# Mutations at the interface of a minibinder with NirD

The target was the nitrite reductase small subunit NirD from Sulfidibacter corallicola.

Target sequence: MSSAPRWQVVGHIDQIPLRGARVVQTPLGNIALFRAAVDRVYALEDRCPHRGGPLSEGLVHNGRVTCPLHQYVIELDTGEAVYPDEGCVTTYPVRLEEGRIEIDLTGSRQTEPSPSGCAV

Starting binder sequence: DFIDLIIDKLLRFGRREGLSPREIRELDRLFREGGREFIRRRGRYSEETEDALVVFLLELFRRFIRRYQ

Backbone model:
């Protein structure tokens, strides 16, 4: 259990088109970086809770991403499926430093670890 | 072009659903006709219009897929 954030640079926001995504490989697996607005990026596990589809290939809209398999909808800020769908994916803290995207791979587990794997 | 990127992604969704090449061509026509009309009614792109276009095309996709299942 980490007690403090460990920020690491994973890219630059200009590398991600608006409403697009970029996948980064980490020791914890593939993480999708979603650019939901000109200056807003979210980091989620690149795996849909429904059947493991690649969320990074989904459609980003209204702070959500729609998975390519069966159009499962996930809230980007919480990683939770939108009702009536169920499930969640791990999210990671993100910060932008002069366009550099930094994530904290330990952040979601530091606040409130869940047996179900959800960050919130 | 933003609409082209959305359409390309949705056609890939269709291929994952098992649509034939003929069905993909039909879906492509639907997206381009519907998307063009949607943009014409709403004017130029903005962030709000882009989100609305994505939702609109997703609904066209869902209705199309429902017909083939």
């Amino acid at each position: 259990m980490s007690s403090a954030p460990r920020w690491q640079v994973v890219g630059h926001i200009d590398q991600i088109p608006l409403r697009g995504a970029r996948v980064v490989q980490t020791p914890l697996g593939n993480i999708a970086l979603f650019r939901a607005a000109v200056d807003r990026v979210y980091a989620l596990e690149d795996r849909c809770p429904h059947r493991g589809g690649p969320l990074s290939e989904g459609l980003v809209h209204n702070g959500r991403v729609t998975c390519p398999l069966h159009q499962y909808v996930i809230e980007l800020d919480t990683g939770e499926a939108v009702y009536p769908d169920e499930g969640c994916v791990t999210t990671y803290p993100v910060r932008l430093e002069e366009g550099r995207i930094e994530i904290d791979l330990t952040g979601s587990r530091q606040t409130e670890p869940s047996p179900s794997g959800c960050a919130v | 072009d933003f609409i082209d990127l959305i359409i390309d992604k949705l056609l890939r969704f269709g291929r994952r659903e098992g649509l034939s090449p003929r069905e993909i061509r039909e879906l492509d026509r639907l997206f381009r006709e519907g998307g063009r009309e949607f943009i014409r009614r709403r004017g130029r792109y903005s962030e709000e219009t882009e989100d609305a276009l994505v939702v609109f095309l997703l609904e066209l996709f869902r209705r199309f897929i429902r017909r083939y299942q």

All structures and effects described here were computed, and none has been confirmed by experiment.

## The binder's first and second helices

Trial 1 made the mutation Arg16Met in binder helix 1, where arginine formed a salt bridge with target Glu57 and lay against Pro68 and Leu69. Predicted affinity was essentially unchanged, and the starting design was kept. Methionine retained both nonpolar contacts, suggesting that the salt bridge was dispensable.

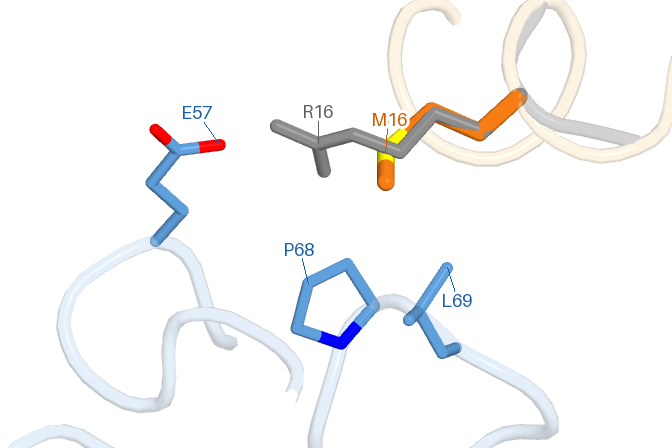
Arg16Met beside target Glu57, Pro68 and Leu69, with the old side chain gray, the new one orange and target residues blue. The close-ups each come from a single predicted structure, whose polar contacts are dashed; only those that persist from model to model count as bonds in the text.

Trial 2 tested Lys9Tyr, replacing a lysine that hydrogen-bonded to the backbone of target Gly58 and touched Leu59. Predicted affinity fell sharply, and no reliable binding arrangement emerged. A rigid ring probably could not reproduce the flexible lysine's reach to the backbone.

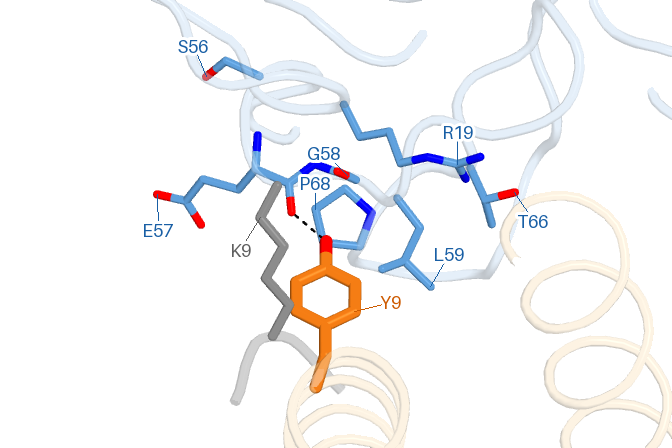
Lys9Tyr near target Glu57, Gly58 and Leu59.

Trial 3 combined Glu17Met + Arg25Ala + Gly35Arg. Glu17 only grazed target His70 and Gln71, and the two helix 2 residues had no stable target contact. The predicted effect was negative. The binder's placement became uncertain, which the sparse original contacts did not explain.

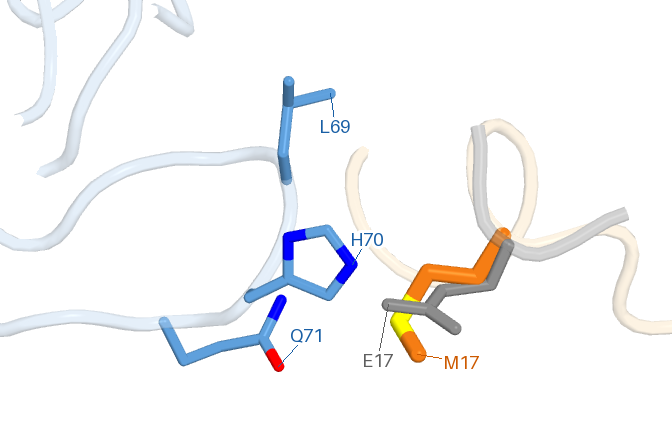
Glu17Met near target Leu69, His70 and Gln71.

## Contacts around the target's Arg19 and Leu59

Trial 4 introduced Glu50Met in helix 3, where glutamate had formed a salt bridge with target Arg19. Predicted affinity rose, making this the best design so far. Met50 rested against target Leu18, and binder Arg16 gained a contact with Pro54. Covering a hydrophobic loop residue was probably worth more than the salt bridge, especially as binder Asp51 also paired with Arg19.

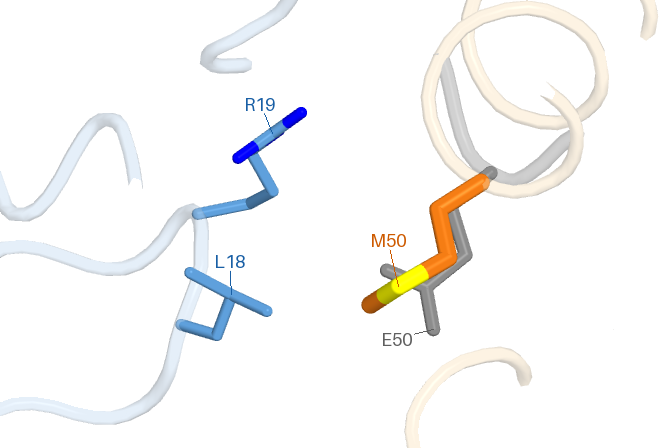
Glu50Met beside target Leu18 and Arg19.

Trial 5 added Arg16Tyr + Glu47Phe to that design. Arg16 paired with target Glu57 and touched Pro54, Pro68 and Leu69, while Glu47 brushed Arg19, Ala37 and Val38. The predicted effect was negative. Tyr16 hydrogen-bonded to Glu57 and kept Pro68 and Leu69 but lost Pro54, and Phe47 scarcely reached Arg19. Removing an acid near that arginine may have contributed, though either mutation could have been responsible.

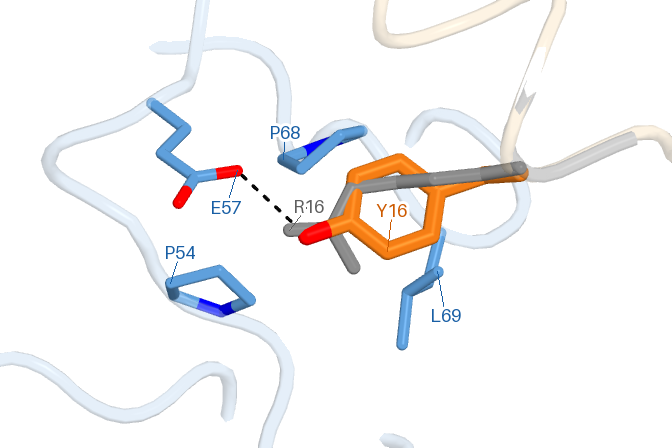
Arg16Tyr among target Pro54, Glu57, Pro68 and Leu69.

Trial 6 tested Leu58Phe, at a helix 3 position touching target Leu59 and Thr66. Predicted affinity fell. The ring kept both contacts and reached Gln71, but binder Ile6, Phe13 and Arg16 each lost a contact. Its rigid bulk may have nudged helix 1 away from the target.

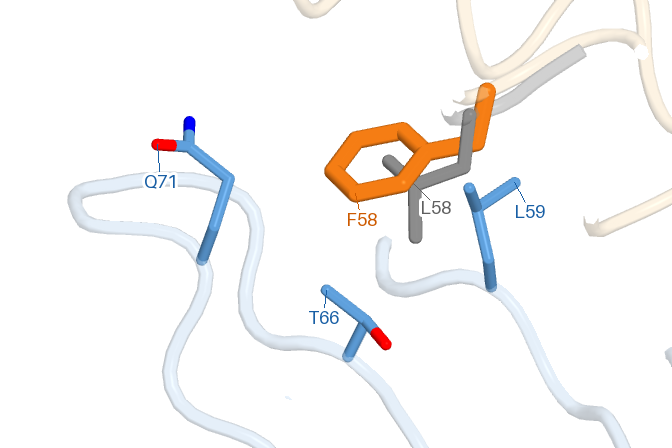
Leu58Phe beside target Leu59, Thr66 and Gln71.

Trial 7 paired Ile6Val + Phe13Trp in helix 1. Ile6 touched target Leu59, and Phe13 covered Gly58, Leu59, Cys67 and Pro68. The predicted effect was neutral, and the trial 4 design was retained. Trp13 added contacts with Thr66 and Gln71 and a hydrogen bond to the Glu57 backbone. However, the shorter Val6 hardly reached Leu59, and binder Arg16 lost Pro54 and Leu69, so gains and losses may have cancelled.

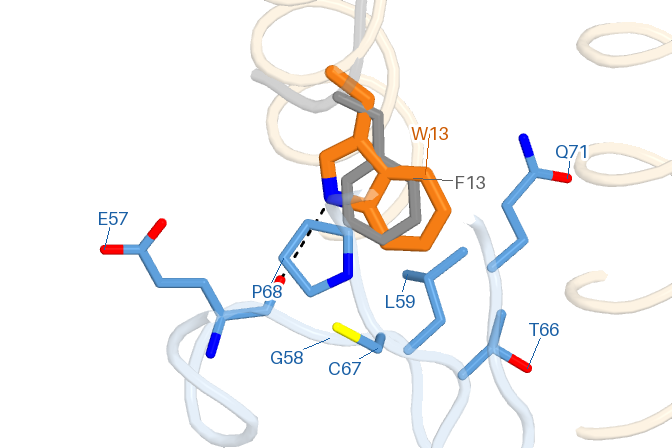
Phe13Trp near target Glu57, Leu59, Thr66, Pro68 and Gln71.

Trial 8 tested Glu17Thr + Asp51Tyr. Glu17 was peripheral, whereas Asp51 formed a salt bridge with target Arg19, touched His61 and hydrogen-bonded to both the backbone and side chain of Asn62. Predicted affinity dropped steeply, and the binder could not be placed with confidence. Loss of this polar network was the likelier cause, although it was not isolated.

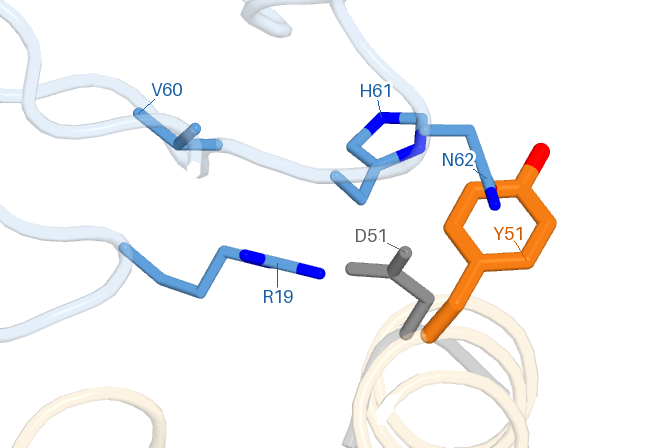
Asp51Tyr, overlaid on the earlier design's pose, near target Arg19, His61 and Asn62.

Trial 9 combined Phe13Trp + Glu47Asp, changing the ring over target Gly58, Leu59, Cys67 and Pro68 and the acid that brushed Arg19. The predicted effect was positive, and this became the best design so far. Trp13 made the same contacts as in trial 7. Asp47 engaged Arg19 through a salt bridge and a hydrogen bond from its own backbone, and binder Arg62 gained a hydrogen bond to Gln71. These additions probably outweighed two contacts lost elsewhere, but neither mutation was tested alone.

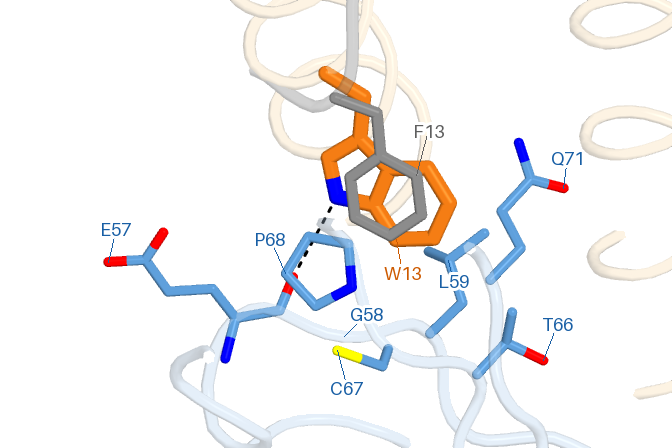
Phe13Trp with target Glu57, Gly58, Leu59, Cys67 and Pro68.

## Central and outlying binder positions

Trial 10 applied Leu10Asp + Asp51Ser + Arg62Ala to the trial 9 design. Leu10 touched target Leu59, Asp51 linked Arg19 and Asn62, and Arg62 bonded to Gln71. The predicted effect was strongly negative, with no dependable model of the complex. Placing a charge beside Leu59 or removing either polar link could have accounted for it.

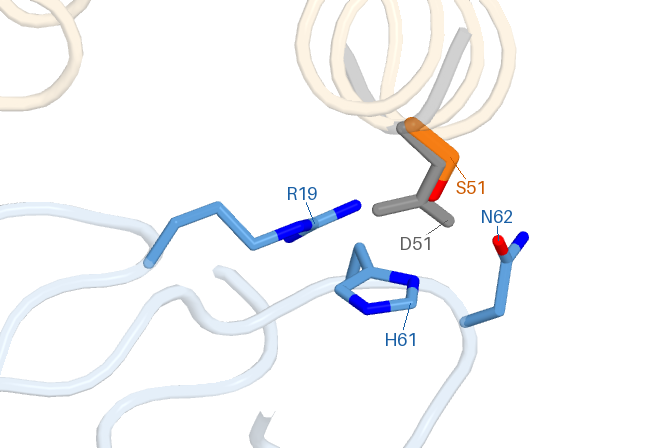
Asp51Ser, superimposed on the earlier design's pose, near target Arg19, His61 and Asn62.

Trial 11 made Phe56Tyr, at a helix 3 position without stable target contact. Predicted affinity stayed about level, and the mutation was not kept. Tyrosine likewise stayed clear of the target, so its hydroxyl presumably had little to offer.

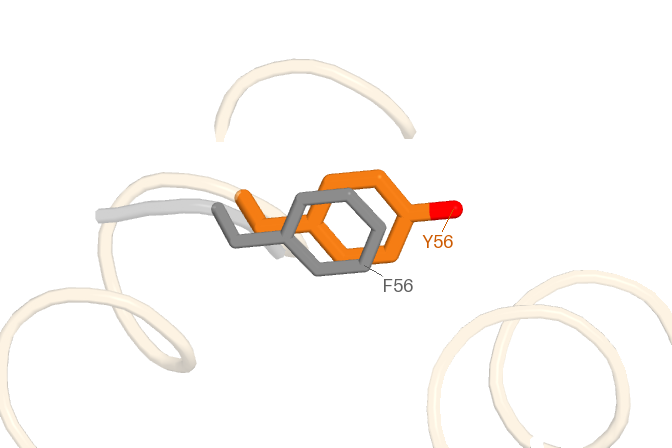
Phe56Tyr, with no target residue close enough to be drawn.

Trial 12 tested Leu5Glu + Arg12Gln + Arg62Glu. Leu5 lay against target Pro17, Arg12 had no lasting contact, and Arg62 hydrogen-bonded to Gln71. Predicted affinity fell. Glu5 only skimmed Pro17, Gln12 made no stable contact, and Glu62 touched Gln71 without the hydrogen bond. Binder Trp13 also lost Gln71, so weakening at both sites was a plausible cause.

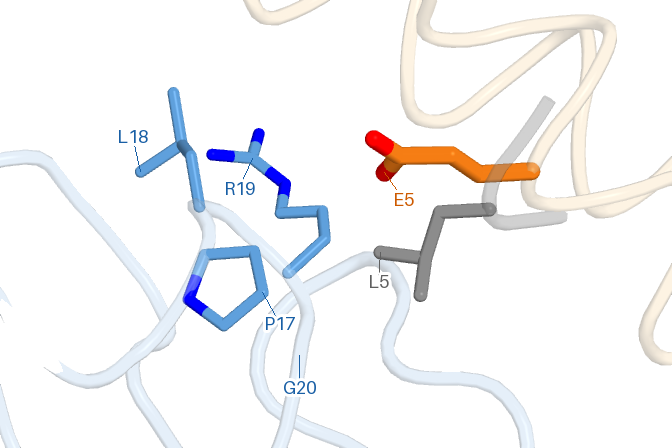
Leu5Glu near target Pro17, Leu18 and Arg19.

Trial 13 combined Arg16Trp + Asp51Thr + Val54Leu. The original residues supplied, respectively, the salt bridge to target Glu57, the network with Arg19 and Asn62, and contacts with Leu59 and His61. Predicted affinity fell far, and the binding geometry was uncertain. Loss of Asp51 was again a suspect, though added bulk at the other two positions could also have interfered.

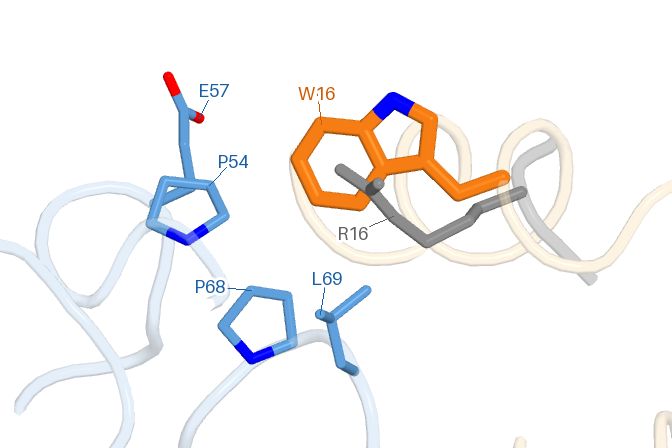
Arg16Trp near target Pro54, Glu57, Pro68 and Leu69.

## The surface around the target's Leu59

Trial 14 tested Ile6Met + Lys9Arg + Trp13Tyr. All three original residues touched target Leu59, while Lys9 and Trp13 hydrogen-bonded to the backbones of Gly58 and Glu57, respectively. The predicted effect was negative. Met6 kept Leu59, but Arg9 bonded to the Arg19 backbone instead, and Tyr13 touched only Pro68 and Leu69. Helix 1 appeared to have shifted, and new contacts elsewhere apparently did not replace the original hydrogen bonds and broad tryptophan coverage.

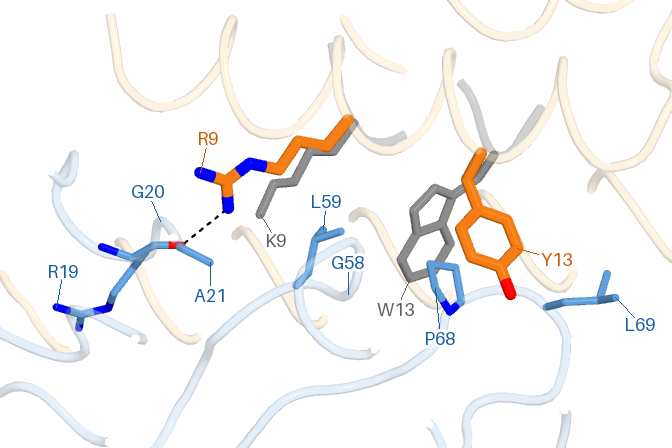
Trp13Tyr and Lys9Arg near target Arg19, Gly58, Leu59, Pro68 and Leu69.

Trial 15 made Leu10Phe, where leucine rested on target Leu59. The predicted effect was strongly negative. Phe10 kept that contact, but binder Leu58 lost Leu59 and Trp13 lost Gln71. The space was probably too tight for an aromatic ring.

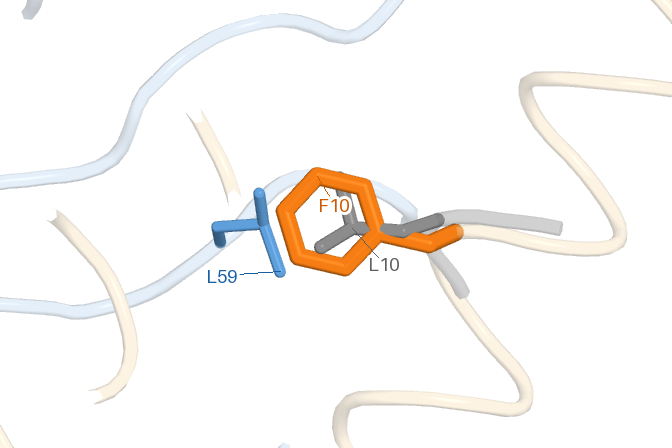
Leu10Phe beside target Leu59.

Trial 16 combined Ile3Asp + Asp28Glu + Leu58Met. Only Leu58 had a stable target contact, with Leu59. Predicted affinity rose, and all three mutations were kept. Asp3 and Glu28 stayed off the interface, while Met58 spanned target Leu59, His61 and Thr66. Flexible methionine may have fitted where rigid phenylalanine had not, although its contribution was not isolated.

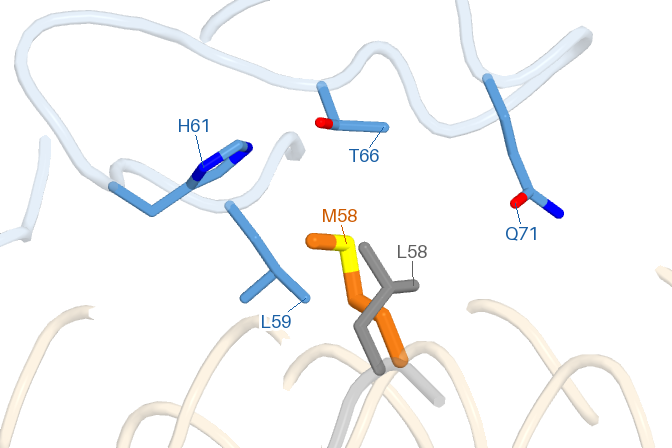
Leu58Met among target Leu59, His61, Thr66 and Gln71.

## The final interface

The trial 16 design was the best overall, with a confidently modelled interface and much higher predicted affinity than the start. It carried Ile3Asp + Phe13Trp + Asp28Glu + Glu47Asp + Glu50Met + Leu58Met.

Final binder sequence: DFDDLIIDKLLRWGRREGLSPREIRELERLFREGGREFIRRRGRYSDETMDALVVFLMELFRRFIRRYQ

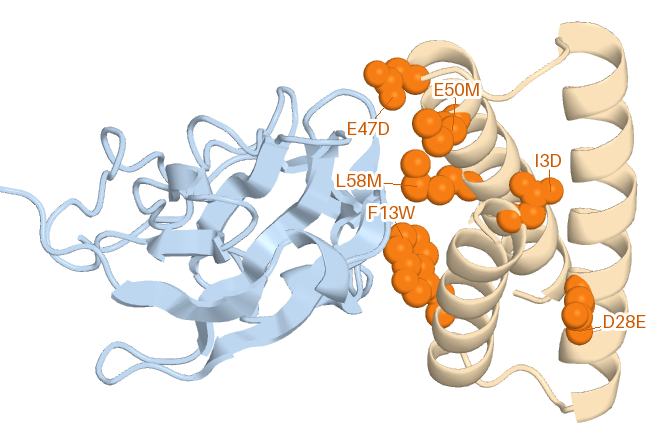
The final complex, with the target pale blue, the binder pale orange and side chains that differ from the start as orange spheres.

The predictions favored a close-fitting nonpolar cluster around target Leu59, supplied by binder Ile6, Leu10, Trp13, Val54 and Met58. Tryptophan at binder position 13 offered both broad coverage and a backbone hydrogen bond, and methionine at position 50 suited target Leu18. At the margin, binder Phe2 and Leu5 covered Arg19 and Pro17.

The favored polar groups were binder Lys9, bonded to the target's Ser56 and Gly58 backbone, Asp47 and Asp51 at target Arg19, and Arg62 at Gln71. Asp51 also held Asn62, and every variant lacking it fared far worse, though always alongside other mutations. Binder position 16 tolerated methionine in place of its salt bridge. The predictions argued against replacing Asp51 and against tyrosine at binder position 9 or phenylalanine at 10 or 58, where fit appeared to matter more than added bulk.